The target is an AsnC family transcriptional regulator from Candidatus Woesearchaeota.

Target sequence: MTAAMHWGDPLISAFVLIAVRAGREKKVLNEIQGVKGIEFVNELYGEWDLIAKLEGEQLEAIDHIISDDIRTNPDVKLTSTMIVAR

Starting nanobody, numbered sequentially along the chain: QVQLVQSGGGLVQAGGSLRLSCAASVRNAILISAGWYRQAPGKQRELVADITLNGRTNYADSGKGRFTISRDNAKNTVYLQMNRLKPEDTAVYYCHAWILYGGISEAWGQGTQVTVSS

Predicted starting complex, target first:
């Protein structure tokens, strides 16, 4: 199903850094990629394991993705969010 | 703060090629999303191409088919290969990135002049 872009609506972006349980990086990536509002998810090296870029029409949409689609994953240990201010 | 350092650019005849490079100033920085913008005299800065950490690319119509953006994550560097250059491509080219180094920050490169003679 192709979702139509909302013309004229401002989008809020956020970057979410995600730490996961060792060895679960690809599993968690696969489980959250494709979630509506997540533009991309990518593996990292170093302190954090994944980074996701989220988009939403308002801060509540961003918070719901983090709470309901990311932090609920039992393999996710920590998240850190940066909201992109306009 | 982490800086973006550009290289490449210069004067080239129409039909020629140039490769622009943009690298983070520190080794452990990650370019989360990066791109190239350009600004001709009297015009607004416009997107040329961008690339995500996972390699997805987007191109403005003006350079589509002639320009290729790429990245080397081991070197924290983004490249713009510009082929079949036209005088209309003459501009100052700026790289832009969101950078992870401890935290996340936004940076612009210093700009590099590209001049395409007819």
């Amino acid at each position: 199903m192709t979702a139509a872009m909302h013309w004229g609506d401002p989008l809020i972006s956020a970057f979410v850094l995600i730490a996961v349980r060792a060895g679960r990086e690809k599993k968690v990536l696969n489980e959250i990629q494709g979630v509506k509002g997540i533009e991309f998810v990518n593996e990292l090296y170093g302190e954090w394991d994944l980074i996701a870029k989220l988009e939403g029409e308002q801060l509540e949409a961003i918070d719901h993705i983090i709470s309901d689609d990311i932090r609920t994953n039992p393999d996710v240990k920590l998240t850190s969010t940066m909201i992109v201010a306009r | 703060q982490v800086q973006l350092v550009q290289s490449g650019g210069g004067l080239v005849q129409a039909g020629g090629s140039l490769r622009l490079s943009c690298a983070a100033s520190v080794r452990n920085a990650i370019l989360i999303s990066a791109g190239w913008y350009r600004q001709a005299p009297g015009k607004q800065r416009e997107l040329v191409a961008d690339i995500t950490l996972n390699g997805r690319t987007n191109y403005a119509d003006s350079g589509k088919g002639r320009f290729t953006i790429s990245r080397d994550n081991a070197k924290n560097t983004v490249y713009l290969q510009m082929n079949r250059l036209k005088p209309e491509d003459t501009a100052v080219y700026y790289c832009h990135a969101w950078i992870l180094y401890g935290g996340i920050s936004e940076a612009w490169g210093q700009g590099t002049q590209v001049t395409v003679s007819s």

All structures and binding outcomes described here come from computation, and none is an experimental measurement.

The first candidate makes four replacements in the nanobody: asparagine 28 to aspartate, threonine 52 to isoleucine, asparagine 54 to aspartate and glycine 103 to arginine. Predicted affinity is higher. In CDR2, Ile52 lies against target Phe40 as the threonine does, but offers the ring a wholly nonpolar surface. Asn54 bonds to target Asn42 through its backbone, whereas Asp54 both hydrogen-bonds to that residue and rests against it. Positions 28 and 103 make no stable contact before or after. The CDR2 changes are plausible sources of the gain, though neither is tested alone. This candidate becomes the parent, the design on which further replacements are made.

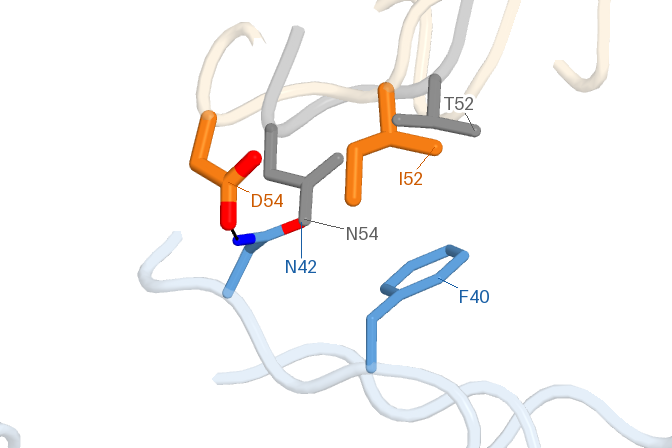
Asparagine 54 to aspartate and threonine 52 to isoleucine near target Phe40 and Asn42, with old side chains gray, new ones orange and target residues blue. Each close-up shows one of several predicted models, with close polar atoms joined by dashes; a bond that most other predictions lack is treated as absent in the text.

The next candidate combines isoleucine 30 to leucine, aspartate 54 to serine, arginine 56 to tyrosine and tryptophan 98 to tyrosine. Predicted binding is greatly reduced, and no reliable complex is modelled. In the parent, Ile30 meets target Leu44 and Tyr45, Asp54 bonds to Asn42, and Arg56 only grazes the target. Trp98 in CDR3 covers target Phe15, Met82 and Val84, a nonpolar patch that a smaller ring may fill less well. The loss cannot be assigned to one replacement, and the parent is kept.

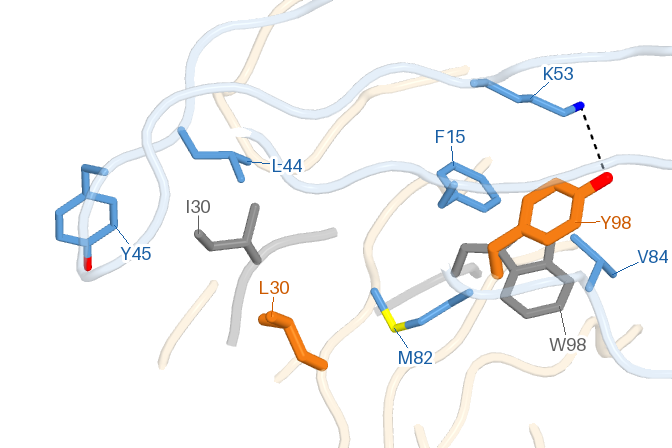
Tryptophan 98 to tyrosine and isoleucine 30 to leucine, with target Phe15, Leu44, Tyr45, Lys53, Met82 and Val84.

With isoleucine 52 to phenylalanine alone, predicted affinity falls sharply. The parent's isoleucine sits against target Phe40, while the variant cannot be placed on the target with confidence. Both side chains are hydrophobic, so the size or shape of the ring is the likelier difficulty.

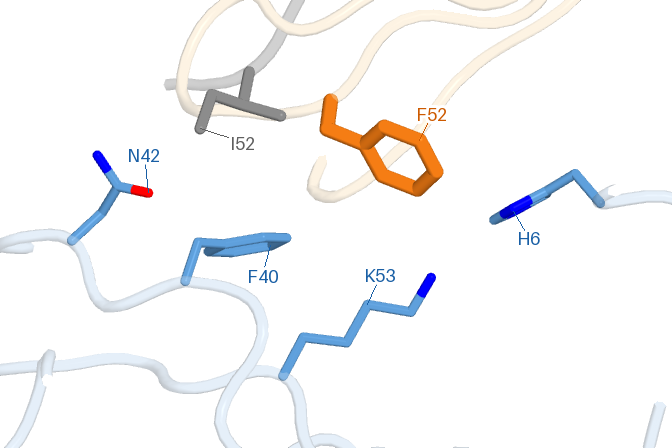
Isoleucine 52 to phenylalanine, with target His6, Phe40, Asn42 and Lys53.

Serine 33 to glutamate, together with tyrosine 101 to arginine, is computed to be favorable. Ser33 in CDR1 has no lasting contact, but the longer glutamate forms a salt bridge with target Lys53 and lies against Phe40. It also comes near the like charge of target Glu39, a cost that appears to be outweighed. Position 101 has no steady partner in either form, so the contacts point to Glu33 without isolating it. Both replacements pass into the new parent.

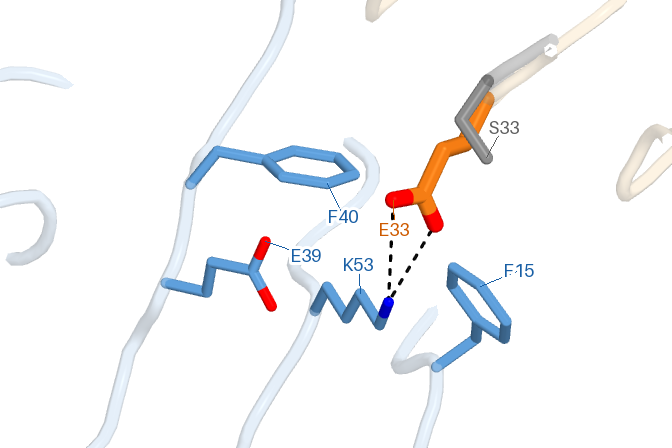
Serine 33 to glutamate, with target Phe15, Glu39, Phe40 and Lys53.

When glutamate 33 to leucine is paired with leucine 53 to phenylalanine, predicted affinity is much lower. Leu33 still touches target Lys53 but cannot pair with its charge, and the contact with Phe40 is gone. The binder's new Phe53 meets target Tyr45, where its leucine meets Asn42. Losing the salt bridge is a reasonable explanation, although the altered CDR2 contact may contribute. Neither replacement is retained.

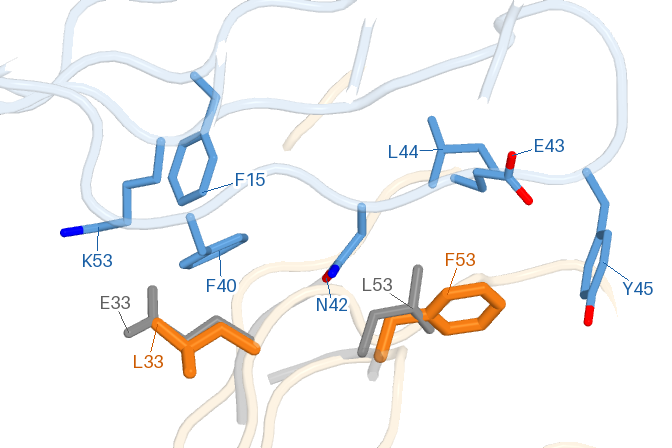
Glutamate 33 to leucine and leucine 53 to phenylalanine, with target Phe15, Phe40, Asn42, Glu43, Leu44, Tyr45 and Lys53.

Another candidate carries isoleucine 32 to valine and isoleucine 52 to alanine. Predicted binding is strongly reduced. The shorter side chains keep their partners: target Phe15, Phe40 and Ile51 for Val32, and Phe40 for Ala52. Elsewhere, however, binder Ile30 leaves Leu44, Glu33 leaves Phe40, and Asp54 loses its hydrogen bond to Asn42. A new bond from binder Arg56 to the backbone of target Glu39 does not compensate. The two isoleucines may therefore help seat their neighbors as well as bury surface themselves.

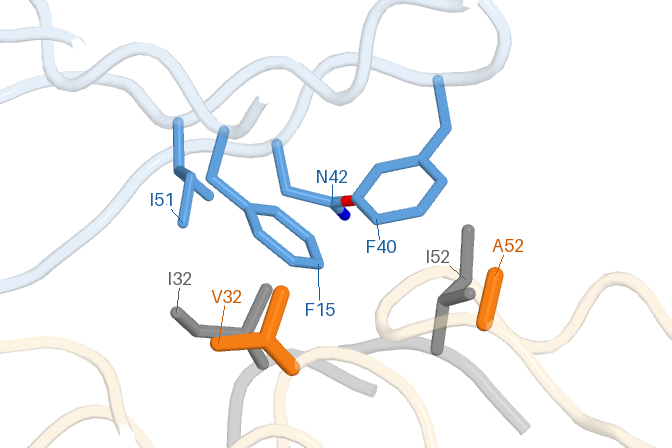
Isoleucine 32 to valine and isoleucine 52 to alanine, with target Phe15, Phe40, Asn42 and Ile51.

Leucine 100 to asparagine is computed to be highly unfavorable and yields no dependable binding mode. In the parent, this CDR3 leucine nestles against target Leu17 and Leu44. Asparagine is similar in size but polar, and those aliphatic side chains offer its amide no hydrogen-bond partner. The position seems to need hydrophobic character.

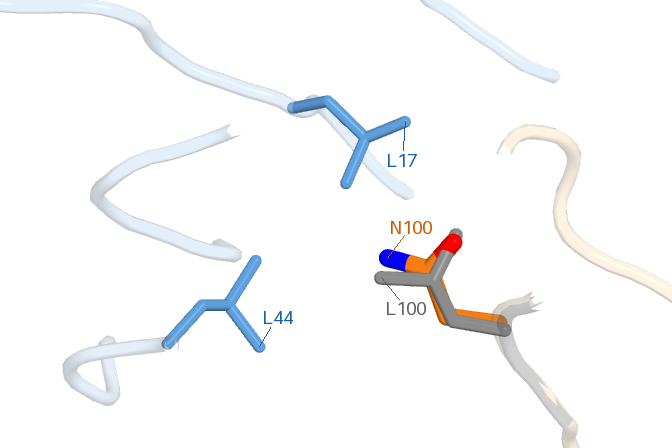
Leucine 100 to asparagine, overlaid on the parent's pose, with target Leu17 and Leu44.

For isoleucine 32 to phenylalanine with leucine 53 to phenylalanine, predicted affinity drops steeply, and the placement of the binder becomes uncertain. Ile32 normally fits among target Phe15, Phe40 and Ile51, where a rigid ring may lack room, and binder Leu53 rests on Asn42. Both candidates containing Phe53 fare poorly, but each carries a second replacement, so its own effect is unresolved.

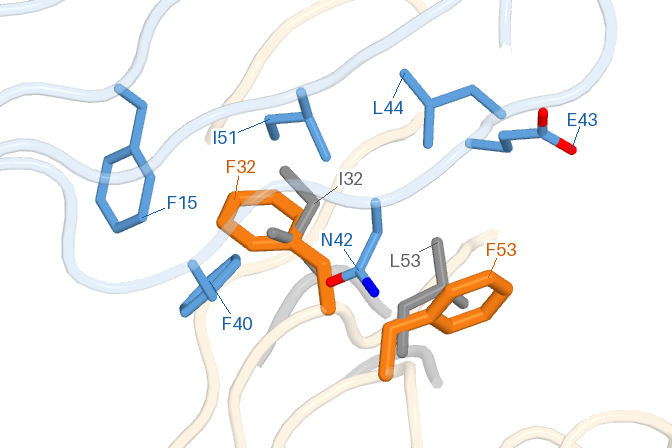
Isoleucine 32 to phenylalanine and leucine 53 to phenylalanine, with target Phe15, Phe40, Asn42, Glu43, Leu44 and Ile51.

Aspartate 54 to leucine is next combined with isoleucine 104 to valine. Predicted affinity is far lower, with no trustworthy model of the complex. A leucine side chain cannot hydrogen-bond to target Asn42, the partner of Asp54. Valine shortens a CDR3 side chain that in the parent reaches target Phe15, Leu17 and Met82. Either change could account for the result, and the parent stands.

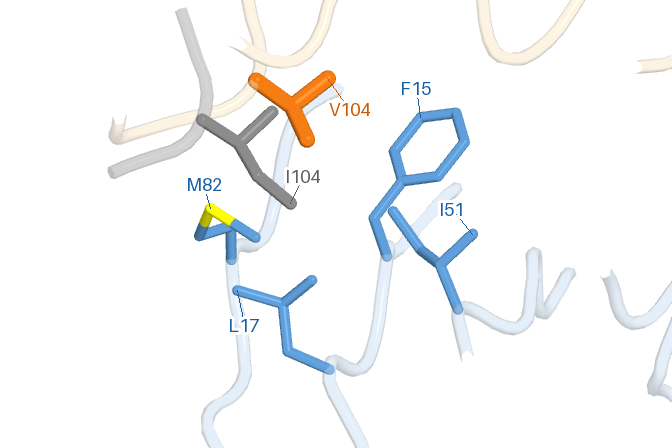
Isoleucine 104 to valine, with target Phe15, Leu17, Ile51 and Met82.

Replacing isoleucine 52 with tyrosine lowers predicted affinity by a wide margin. Tyr52 keeps the contact with target Phe40 and also reaches Glu39, touching it and forming a hydrogen bond. These added contacts do not explain the loss. Taken with the phenylalanine result, it suggests that an aromatic ring is a poor fit at this position.

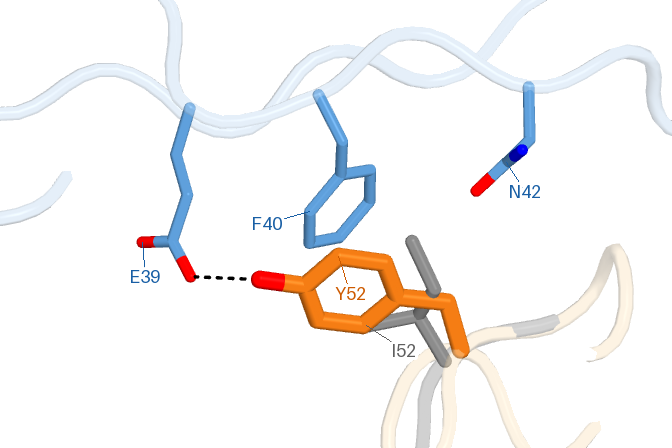
Isoleucine 52 to tyrosine, with target Glu39, Phe40 and Asn42.

With glutamate 33 to asparagine, predicted binding is greatly reduced. The shorter, neutral side chain only brushes target Lys53, giving up both the salt bridge and the contact with Phe40. Relief from the nearby charge of target Glu39 evidently does not make up for this. As a lone replacement, it shows that Glu33 matters in the prediction, probably through both its charge and its reach.

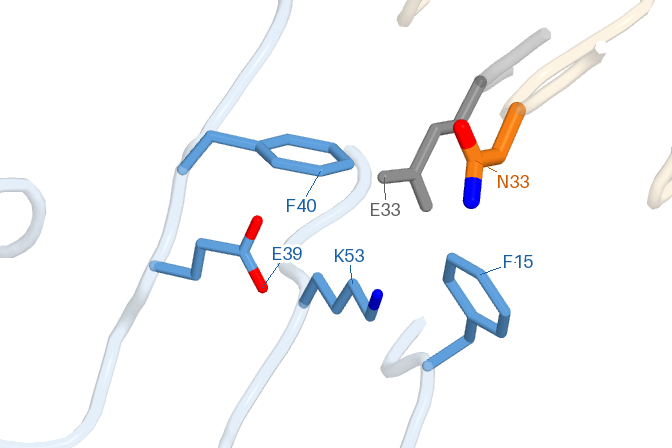
Glutamate 33 to asparagine, with target Phe15, Glu39, Phe40 and Lys53.

Isoleucine 104 to phenylalanine produces a large fall in predicted affinity. The ring retains the isoleucine's partners, target Phe15, Leu17 and Met82, and adds Ile51. Nothing in these contacts accounts for the decline. One possibility is that the extra bulk crowds a patch shared with binder Ile32 and Trp98.

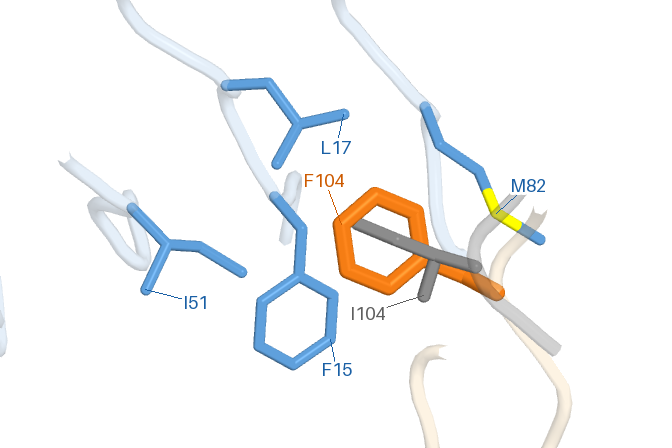
Isoleucine 104 to phenylalanine, with target Phe15, Leu17, Ile51 and Met82.

With aspartate 50 to leucine, predicted affinity rises. Neither side chain at this CDR2 position engages the target consistently, so the contacts give no explanation. The effect may be indirect, for example through better packing within the nanobody or removal of a charge near the binding surface. Leu50 is carried forward in the new parent.

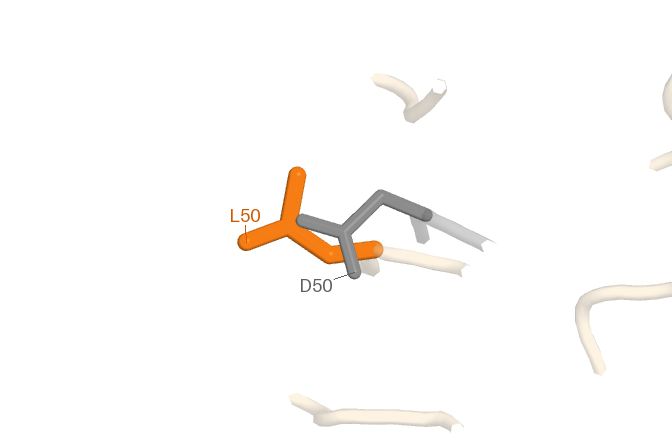
Aspartate 50 to leucine, with no target residue near enough to be drawn.

The pairing of leucine 53 to arginine and leucine 100 to proline is computed to be very unfavorable, leaving no well-defined complex. Arginine puts a long, charged side chain where binder Leu53 rests on target Asn42. Proline removes the leucine that reaches target Leu17 and Leu44, and also restricts the CDR3 backbone. The earlier asparagine result shows that position 100 is sensitive, but the two effects are not separated here.

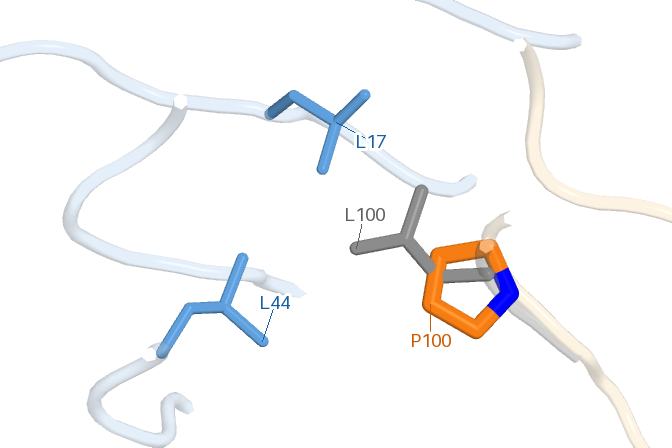
Leucine 100 to proline, overlaid on the parent's pose, with target Leu17 and Leu44.

A further candidate joins arginine 56 to histidine with isoleucine 104 to phenylalanine. Predicted affinity is much lower, and the binder shifts on the target. Arg56 makes only glancing contact with target Phe40, Val41 and Asn42, and His56 has no steady partner. Phe104 again adds target Ile51 to Phe15, Leu17 and Met82. Because it causes a large predicted loss by itself in the previous parent, Phe104 may suffice to explain this one.

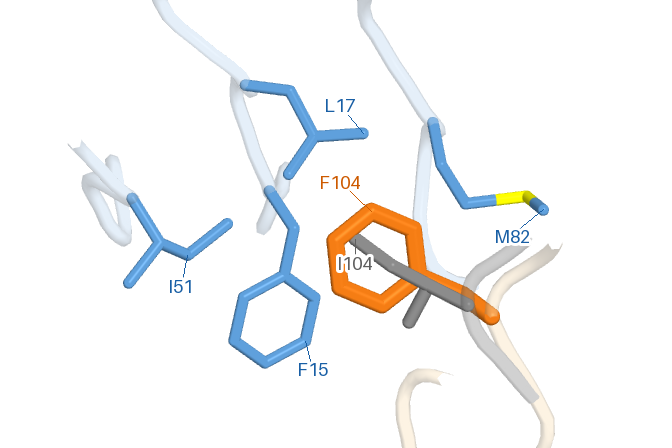
Isoleucine 104 to phenylalanine in this candidate, with target Phe15, Leu17, Ile51 and Met82.

Isoleucine 52 to leucine, leucine 53 to asparagine, aspartate 54 to glutamate and tryptophan 98 to methionine are introduced together. Predicted binding is severely reduced, and no convincing pose emerges. The CDR2 replacements reshape the segment that meets target Phe40 and Asn42, while methionine takes away the broad ring over Phe15, Met82 and Val84. Although some of these changes are conservative, none can be judged individually.

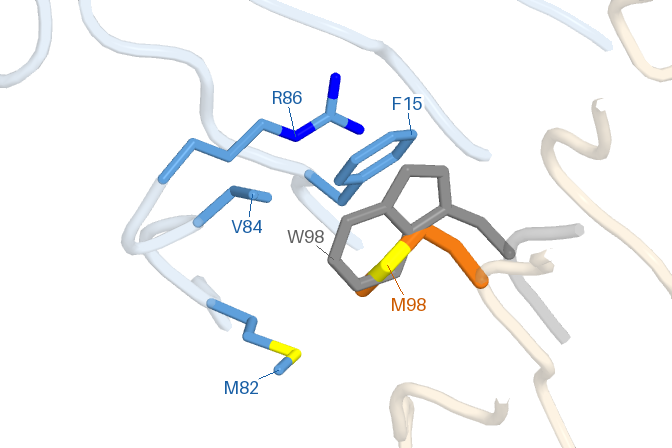
Tryptophan 98 to methionine, with target Phe15, Met82, Val84 and Arg86.

On changing isoleucine 52 to serine, predicted affinity falls markedly. Ser52 still touches target Phe40, but a small polar side chain presumably covers the ring far less effectively. Since phenylalanine and tyrosine also do poorly, the position appears to favor a nonpolar side chain of intermediate size. The parent is retained.

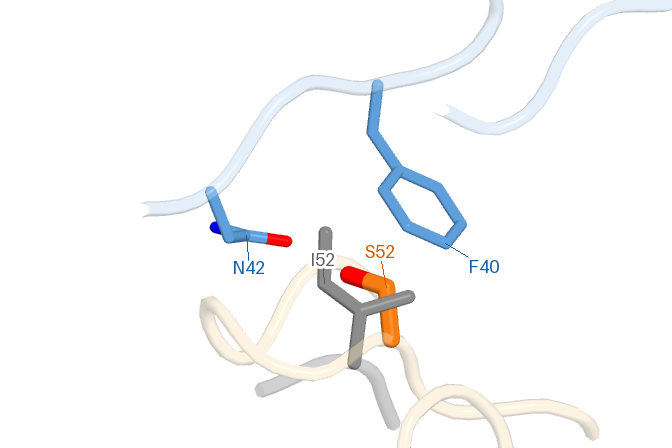
Isoleucine 52 to serine, with target Phe40 and Asn42.

The best design overall is the parent that gains Leu50. It differs from the start by Asp28, Glu33, Leu50, Ile52, Asp54, Arg101 and Arg103. Its predicted affinity is much higher than that of the starting nanobody, and its interface is modelled with confidence.

Final sequence: QVQLVQSGGGLVQAGGSLRLSCAASVRDAILIEAGWYRQAPGKQRELVALIILDGRTNYADSGKGRFTISRDNAKNTVYLQMNRLKPEDTAVYYCHAWILRGRISEAWGQGTQVTVSS

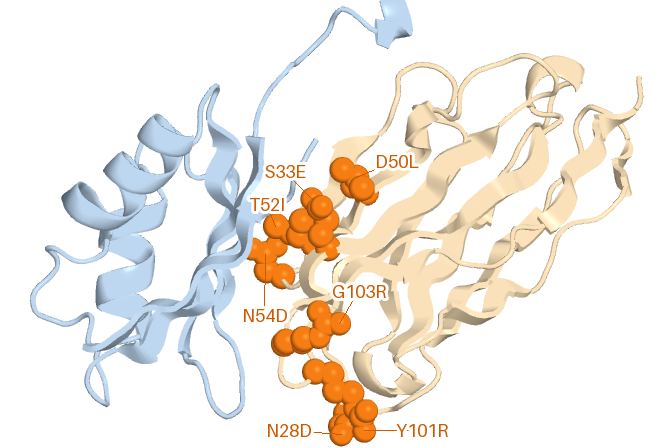
The whole final complex, with the target pale blue, the binder pale orange and side chains that differ from the start as orange spheres.

Against this target, the predictions favor close-fitting hydrophobic side chains over a surface formed mostly by strands. Binder Ile32 meets target Phe15, Phe40 and Ile51, and Ile52 meets Phe40. In CDR3, the broad Trp98 covers target Phe15, Met82 and Val84, Leu100 meets Leu17 and Leu44, and Ile104 meets Phe15, Leu17 and Met82. Binder Ile30 and Leu53 add contacts with target Leu44 and Asn42, respectively.

The favored polar groups are a long acidic side chain at binder position 33, paired with target Lys53, and an aspartate at 54 that hydrogen-bonds to target Asn42. Leucine is preferred to aspartate at binder position 50, despite making no steady contact.

Single replacements give the clearest guidance on what the predictions disfavor: aromatic rings at binder position 52, phenylalanine at 104, serine at 52, and asparagine at 33 or 100. The preferences at 30, 32, 53, 54 and 98 are less certain because they rest on combined changes. Throughout, side chains of suitable size and chemistry are favored over larger ones that merely touch more of the target.